# Editing a nanobody against a Leptonema illini protein

The target is a DUF5615 domain-containing protein from Leptonema illini. Its site is a helical surface with an adjoining loop, and the binder is a 117-residue nanobody. All structures and binding effects here are predicted, not measured.

Target sequence: MKLLLDSCIGRSAVHYLRSKGLEVVWAVEWGRDPGDKEMLRYAFENDAVLVTLDKDFGELAIVYGVLHAGIIRLTGIKSSEQGPFCKRILEKHPVDLKNRAIITASPDRIRIRLPED

Starting binder: QVQLVESGGGLVQAGGSLRLSCAASGISSIYTVMAWYRQDPGKQRALVARILANGRTKYDDSVKGRFTISRDNAKNTVHLQMNSLKPEDTAVYYCNAFDALNNKEYWGQGTQVTVSS

Computed backbone of the complex, before any changes:
């Protein structure tokens, strides 16, 4: 499973996820701000689950059907916990993400939305 | 610059079929909602059908079961298959594209559909 982590996801999360054998592309390593268009295009074209703090990607997918390969939005999760939290989501919800779910996660709850919803 | 080029309109007898096509350029299918509208003389354009990038559709009640909207994201085209045509389907049909990322709407030039008794 390939992950695309947006620029707001911390370096500790990237290191943690890579240490667990996951394929991680981190937008900071592109050397420039790619913008939403490039992030969405890359995620869809490469079947990469997009990991973000920004609610806008999920809203675009739900309201307007924008194409993606699954979205994990982390909210209220400190940078040191972003990696472990993301890994738990990947372990518990791999079928939902393969079905292009939008998963919003906070310390207290996980919400899963499918394209049909 | 975004361009929408419609084709497939014309004159057809009641009960017949037409297939409208719209080719989009200058805009990405990943984040674009495509639609067909109709306009009667002296009236505002009315939604006939729309299709999200992910394939989710919506139809006006008067055309459900007779018309089918479809899209080919690789070719950036949208189609309206119009079956069991009635004289009241006579109108100018417009292709519409909505760029969900930039919140911008685009229109084609329109194509005349005329259904004779």
């Amino acid at each position: 499973m390939k992950l695309l982590l947006d620029s707001c996801i911390g370096r500790s999360a990237v290191h943690y996820l890579r240490s667990k054998g996951l394929e991680v592309v981190w937008a900071v390593e592109w050397g420039r701000d790619p913008g939403d268009k490039e992030m969405l295009r890359y995620a869809f074209e490469n079947d990469a689950v997009l990991v973000t703090l920004d609610k806008d990607f999920g809203e675009l997918a739900i309201v307007y059907g924008v194409l993606h390969a699954g979205i994990i939005r982390l909210t209220g999760i400190k940078s040191s916990e972003q990696g472990p939290f993301c890994k738990r989501i990947l372990e518990k919800h791999p079928v939902d993400l393969k079905n292009r779910a939008i998963i919003t996660a906070s310390p207290d709850r996980i919400r899963i939305r499918l394209p049909e919803d | 610059q975004v361009q929408l080029v419609e084709s497939g309109g014309g004159l057809v007898q009641a009960g017949g079929s037409l297939r409208l096509s719209c080719a989009a350029s200058g805009i990405s299918s990943i984040y674009t909602v495509m639609a067909w509208y109709r306009q009667d003389p002296g009236k505002q354009r009315a939604l006939v059908a729309r299709i999200l990038a992910n394939g989710r559709t919506k139809y006006d009640d008067s055309v459900k079961g007779r018309f089918t909207i479809s899209r080919d994201n690789a070719k950036n085209t949208v189609h309206l298959q119009m079956n069991s045509l009635k004289p009241e389907d006579t109108a100018v049909y417009y292709c519409n594209a909505f760029d969900a990322l930039n919140n911008k709407e685009y229109w084609g030039q329109g194509t005349q559909v005329t259904v004779s008794s």

Numbering runs sequentially along each chain. Every mutant is made from, and compared with, the baseline, the best binder so far.

## 1. Position 101

Binder L101, in CDR3, touches target D36, K37, L40 and L60. Is L to F at position 101 expected to increase affinity?

No; little change is expected, and the edit is set aside. The ring meets the same residues, although binder D99 gains a salt bridge to target K37.

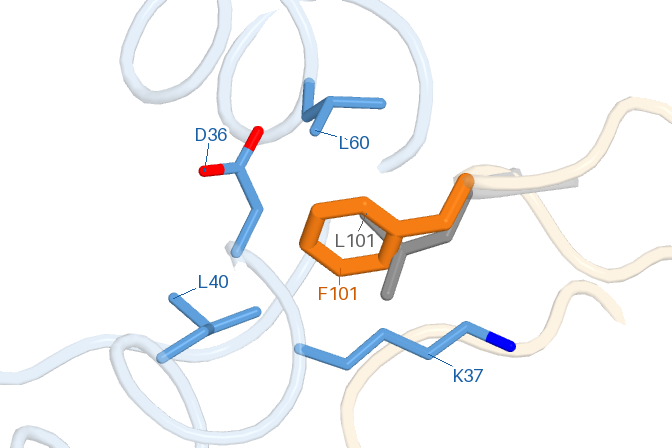
L to F at position 101, old side chain gray and new orange, with target D36, K37, L40 and L60 in blue. Here and below, any dashes link polar atoms that lie close in one sampled model; the text follows the consensus of the predictions, so the two can differ.

## 2. Positions 31 and 100

Binder Y31, in CDR1, touches target K37 and V66; binder A100 touches target Y64. Do Y to S at position 31 and A to F at position 100 make a tighter or looser binder?

Much looser, by prediction, with no reliable pose. Losing one ring or crowding in another could be responsible.

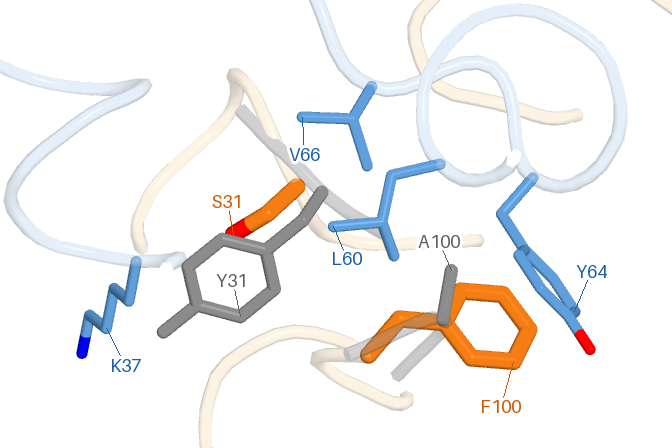
Y to S at position 31 and A to F at position 100, with target K37, Y64 and V66.

## 3. Positions 54 and 100

Binder N54, in CDR2, shares a backbone hydrogen bond with target G65; binder A100 meets target Y64. What is expected from N to E at position 54 with A to L at position 100?

Binding is likely greatly impaired. No dependable pose emerges, and neither edit can be singled out.

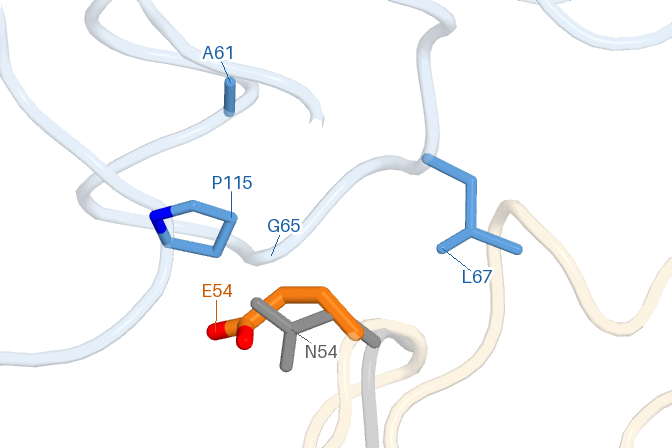
N to E at position 54, with target A61, G65 and L67.

## 4. Positions 101 and 103

Binder L101 contacts target D36, K37, L40 and L60; binder N103 has no steady partner. Is it true that L to F at position 101 with N to K at position 103 would cost binding?

False; predicted binding improves, and both edits enter the baseline. Binder F101 keeps those contacts and K103 lies against target Y64, which binder V33 releases. Binder D99 bridges to target K37. Since phenylalanine alone changes little, lysine probably makes the difference, perhaps by laying its long chain against the tyrosine ring.

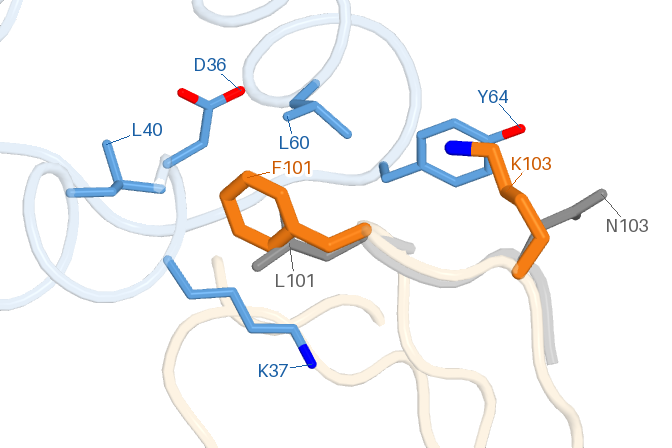
L to F at position 101 and N to K at position 103, with target K37, L40, L60 and Y64.

## 5. Position 52

Binder L52, in CDR2, rests against target Y64 and G65. Is L to H at position 52 expected to increase affinity?

No; similar affinity is expected, so leucine stays. Binder H52 and R56 hydrogen-bond to the target backbone at Y64 and V63 respectively, perhaps offsetting lost contact with target G65.

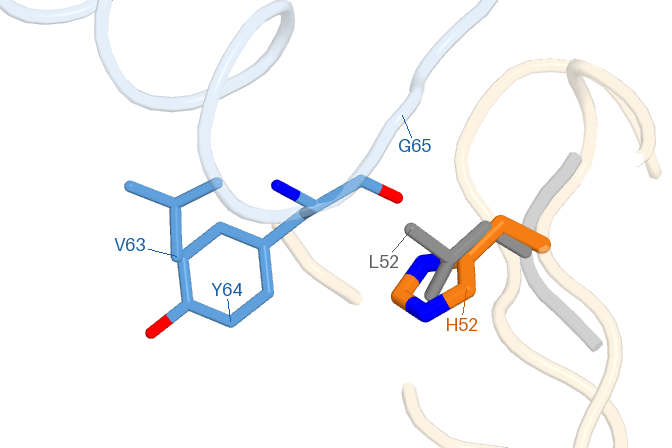
L to H at position 52, with target V63, Y64 and G65.

## 6. Position 101

Binder F101 sits among target D36, K37, L40 and L60. Does F to Y at position 101 tighten or loosen binding?

It is predicted to loosen it greatly. Contact with target L40 disappears, suggesting that the added hydroxyl suits this leucine-lined patch poorly.

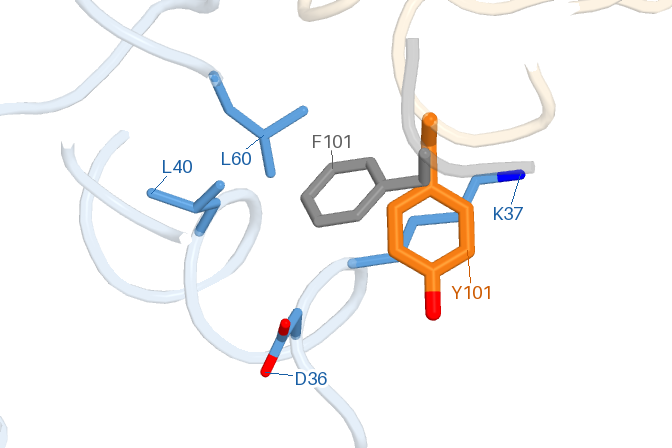
F to Y at position 101, with target D36, K37, L40 and L60.

## 7. Positions 52 and 53

Binder L52 touches target Y64 and G65; binder A53 touches target L67. What is expected from L to F at position 52 with A to L at position 53?

Binding is likely much worse. Phenylalanine meets target V63 and Y64, while leucine touches target G65 and V66 and forms a backbone bond with Y64. Binder I30 loses target R41, F44 and its backbone bond to L67. The extra bulk may shift the nanobody.

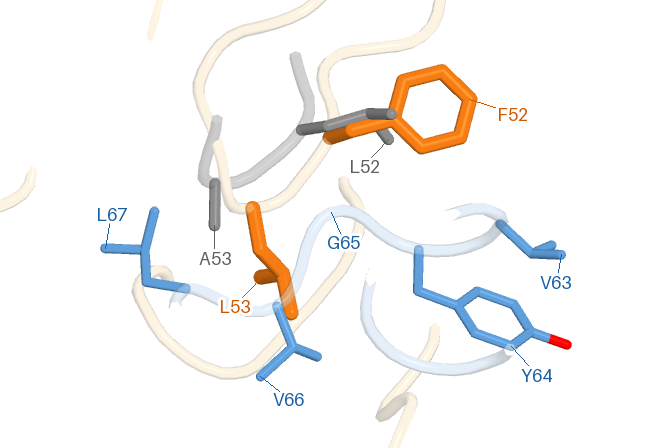
L to F at position 52 and A to L at position 53, with target V63 through L67.

## 8. Positions 100 and 102

Binder A100 contacts target Y64; binder N102 grazes target K37. Would A to W at position 100 with N to H at position 102 cost binding?

Yes, a large loss is predicted, without a trustworthy pose. Tryptophan may be too large here, though its effect is not isolated.

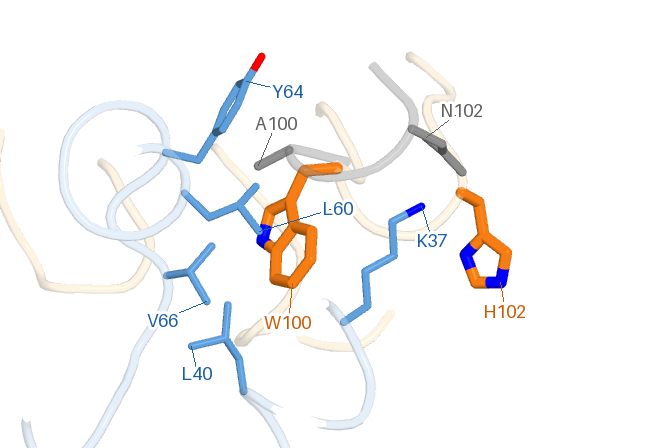
A to W at position 100 and N to H at position 102, with target K37, L60 and Y64.

## 9. Position 100

Binder A100 lies against target Y64. Is A to I at position 100 expected to increase affinity?

No; a large decrease is expected. Isoleucine touches target Y64 and V66, and binder Y31 gains a hydrogen bond to target K37. However, binder F98, D99 and F101 lose their links to target Y64, K37 and L40 respectively. Bulk probably displaces CDR3, consistent with every larger residue tried here.

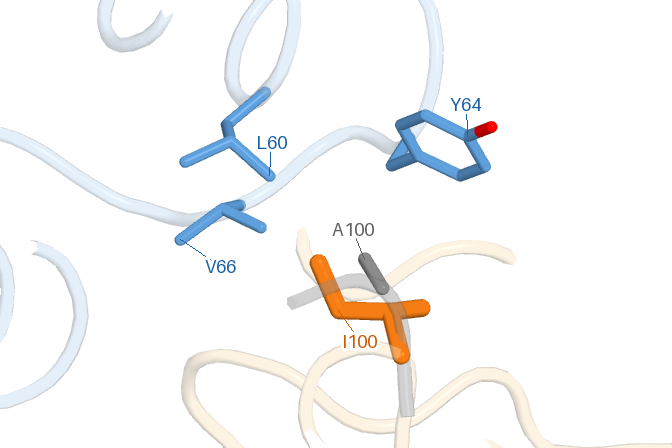
A to I at position 100, with target L60, Y64 and V66.

## 10. Positions 52 and 99

Binder L52 touches target Y64 and G65; binder D99 pairs with target K37. Do L to V at position 52 and D to I at position 99 tighten or loosen binding?

Modelled binding is far looser. Valine keeps both contacts and binder R56 bonds to target V63's backbone, but isoleucine finds no steady partner. The missing salt bridge is a plausible cause, though valine may contribute.

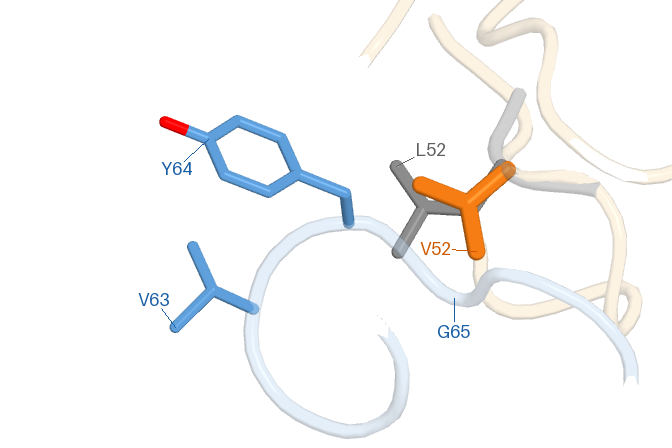
L to V at position 52, with target V63, Y64 and G65.

## 11. Position 102

Binder N102 only brushes target K37. What is expected from N to D at position 102?

Binding is likely improved, and the edit joins the baseline. Aspartate forms a salt bridge with target K37, apparently benefiting from a complementary charge without added bulk.

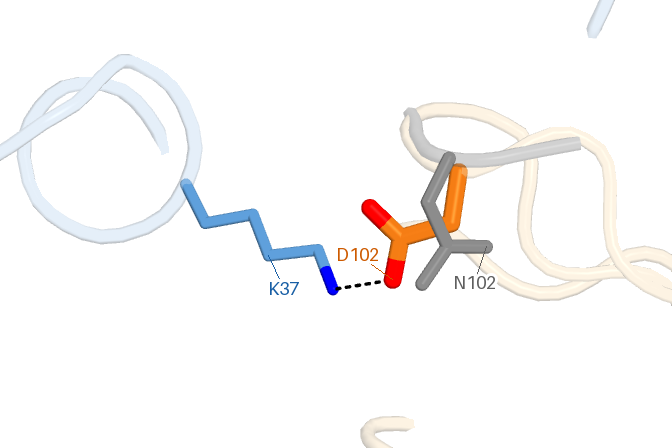
N to D at position 102, with target K37.

## 12. Position 28

Binder S28, in CDR1, has no lasting target contact. Would S to K at position 28 cost binding?

Yes, predicted binding falls. Lysine also finds no partner. Binder I30 loses touch with target L40, but the contacts offer no clear explanation.

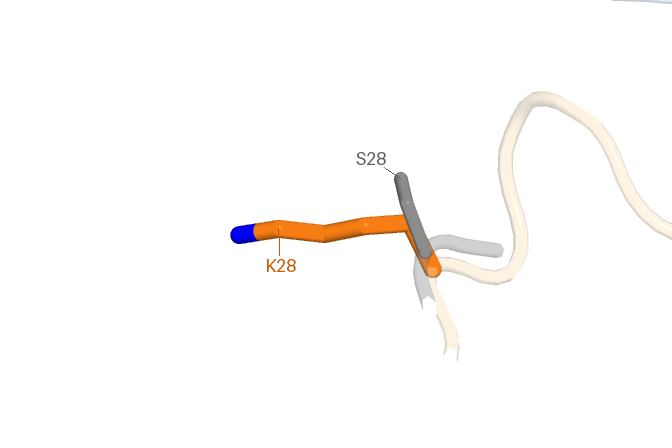
S to K at position 28, with no target residue close enough to draw.

## 13. Position 31

Binder Y31 leans on target K37 and V66. Is Y to M at position 31 expected to increase affinity?

No; a decrease is expected. Methionine touches target K37 and R41, giving up V66. Binder I30 and K103 lose target L40 and Y64 respectively, while binder R56 gains a salt bridge to target E116. A flexible chain may support this surface less well than a ring.

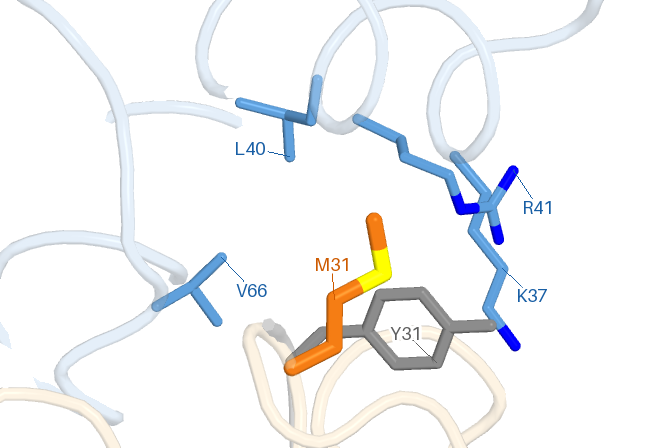
Y to M at position 31, with target K37, L40, R41 and V66.

## 14. Positions 31 and 54

Binder Y31 touches target K37 and V66; binder N54 bonds to target G65. Do Y to F at position 31 and N to G at position 54 make a tighter or looser binder?

Far looser, as computed. Phenylalanine adds target L40 and R41, while binder I30 loses target L40. Glycine only skims target G65 and L67, and the backbone bond disappears. Its flexibility may unsettle CDR2, but the two effects cannot be separated.

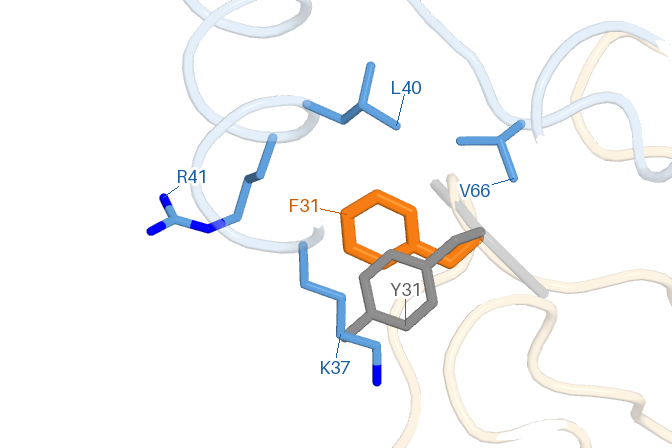
Y to F at position 31, with target K37, L40, R41 and V66.

## 15. Position 101

Binder F101 contacts target D36, K37, L40 and L60. What is expected from F to A at position 101?

Binding is likely comparable, and phenylalanine stays. Alanine reaches only target K37, and binder I30 loses target L40. Possibly compensating, binder Y31 hydrogen-bonds to target R41 and binder D102 settles against target K37.

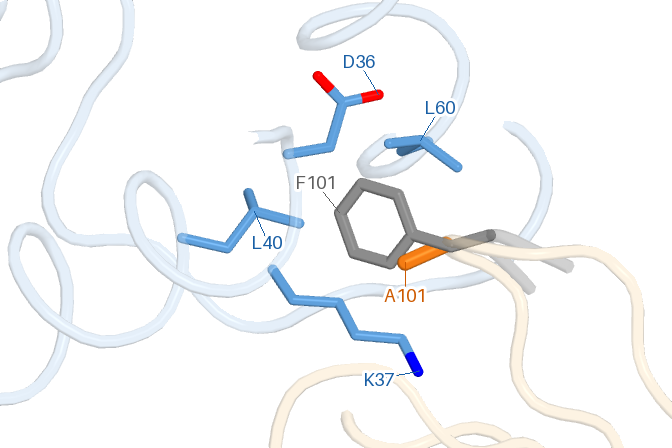
F to A at position 101, with target D36, K37, L40 and L60.

## 16. Positions 53 and 101

Binder A53 meets target L67; binder F101 meets target D36, K37, L40 and L60. Would A to L at position 53 with F to P at position 101 cost binding?

Yes, a large loss is predicted. Proline touches only target K37. Leucine again meets target G65 and V66 and bonds to Y64's backbone, while binder I30 loses target L40, F44 and its L67 bond. The resemblance to mutant 7 suggests crowding at position 53, though proline may also distort CDR3.

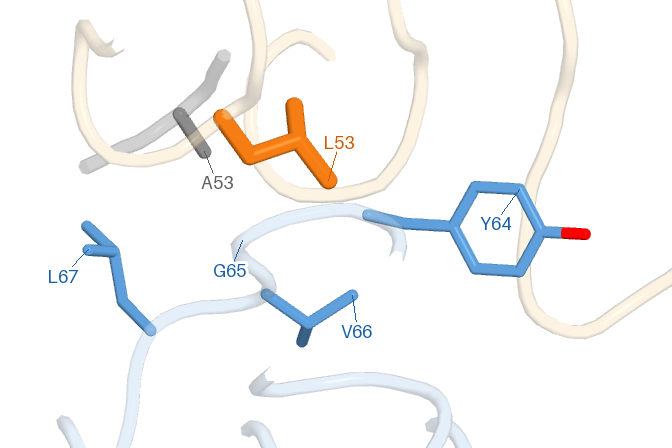
A to L at position 53, with target Y64 through L67.

## 17. Position 54

Binder N54 touches target G65, and their backbones share a hydrogen bond. Is N to P at position 54 expected to increase affinity?

No; a large decrease is expected, with no reliable pose. Proline restricts the backbone and lacks an amide hydrogen, either of which could break this pairing.

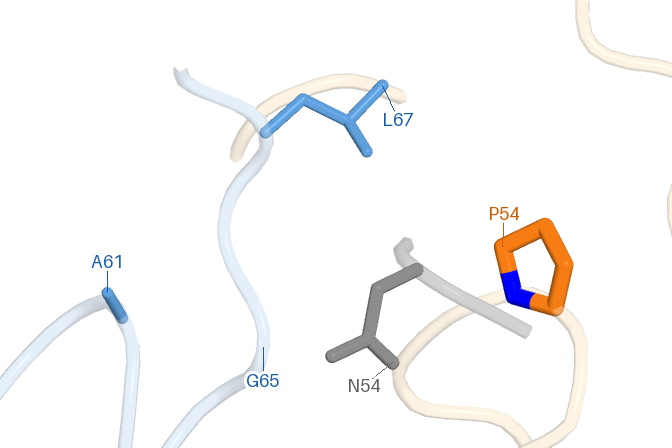
N to P at position 54, laid onto the earlier design's pose, with target A61, G65 and L67.

## What does this target want from a binder?

The best design is mutant 11, predicted to bind far better than the start. It carries L to F at position 101, N to D at position 102 and N to K at position 103.

Final binder: QVQLVESGGGLVQAGGSLRLSCAASGISSIYTVMAWYRQDPGKQRALVARILANGRTKYDDSVKGRFTISRDNAKNTVHLQMNSLKPEDTAVYYCNAFDAFDKKEYWGQGTQVTVSS

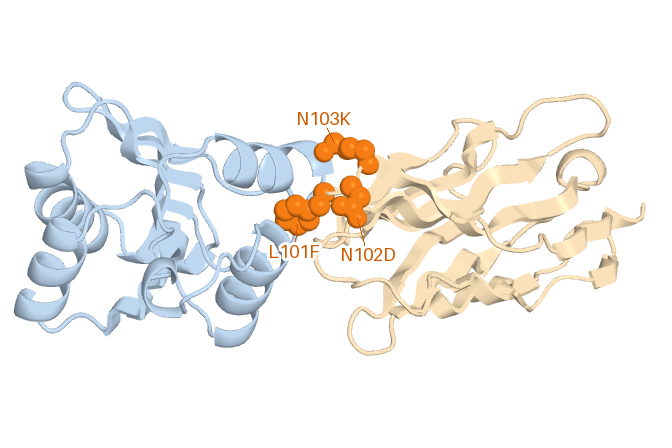
The final complex, target pale blue and binder pale orange, with changed side chains as orange spheres.

In CDR3, the predictions favor acidic binder D99 and D102 beside target K37, with binder F98, a small A100 and a long K103 against target Y64. Position 101 accepts leucine, phenylalanine or alanine in the backgrounds tried.

In CDR1, they favor hydrophobic binder I30 against target L40, R41, F44 and L67, and tyrosine over methionine at position 31. In CDR2, position 52 accepts leucine or histidine beside a small A53. The favored pose keeps backbone hydrogen bonds from binder I30 and N54 to target L67 and G65 respectively.

The predictions disfavor bulk at binder position 100, tyrosine at 101, proline at 54 and lysine at 28. Paired edits also caution, less conclusively, against enlarging position 53, placing glycine at 54 or removing the charge at 99.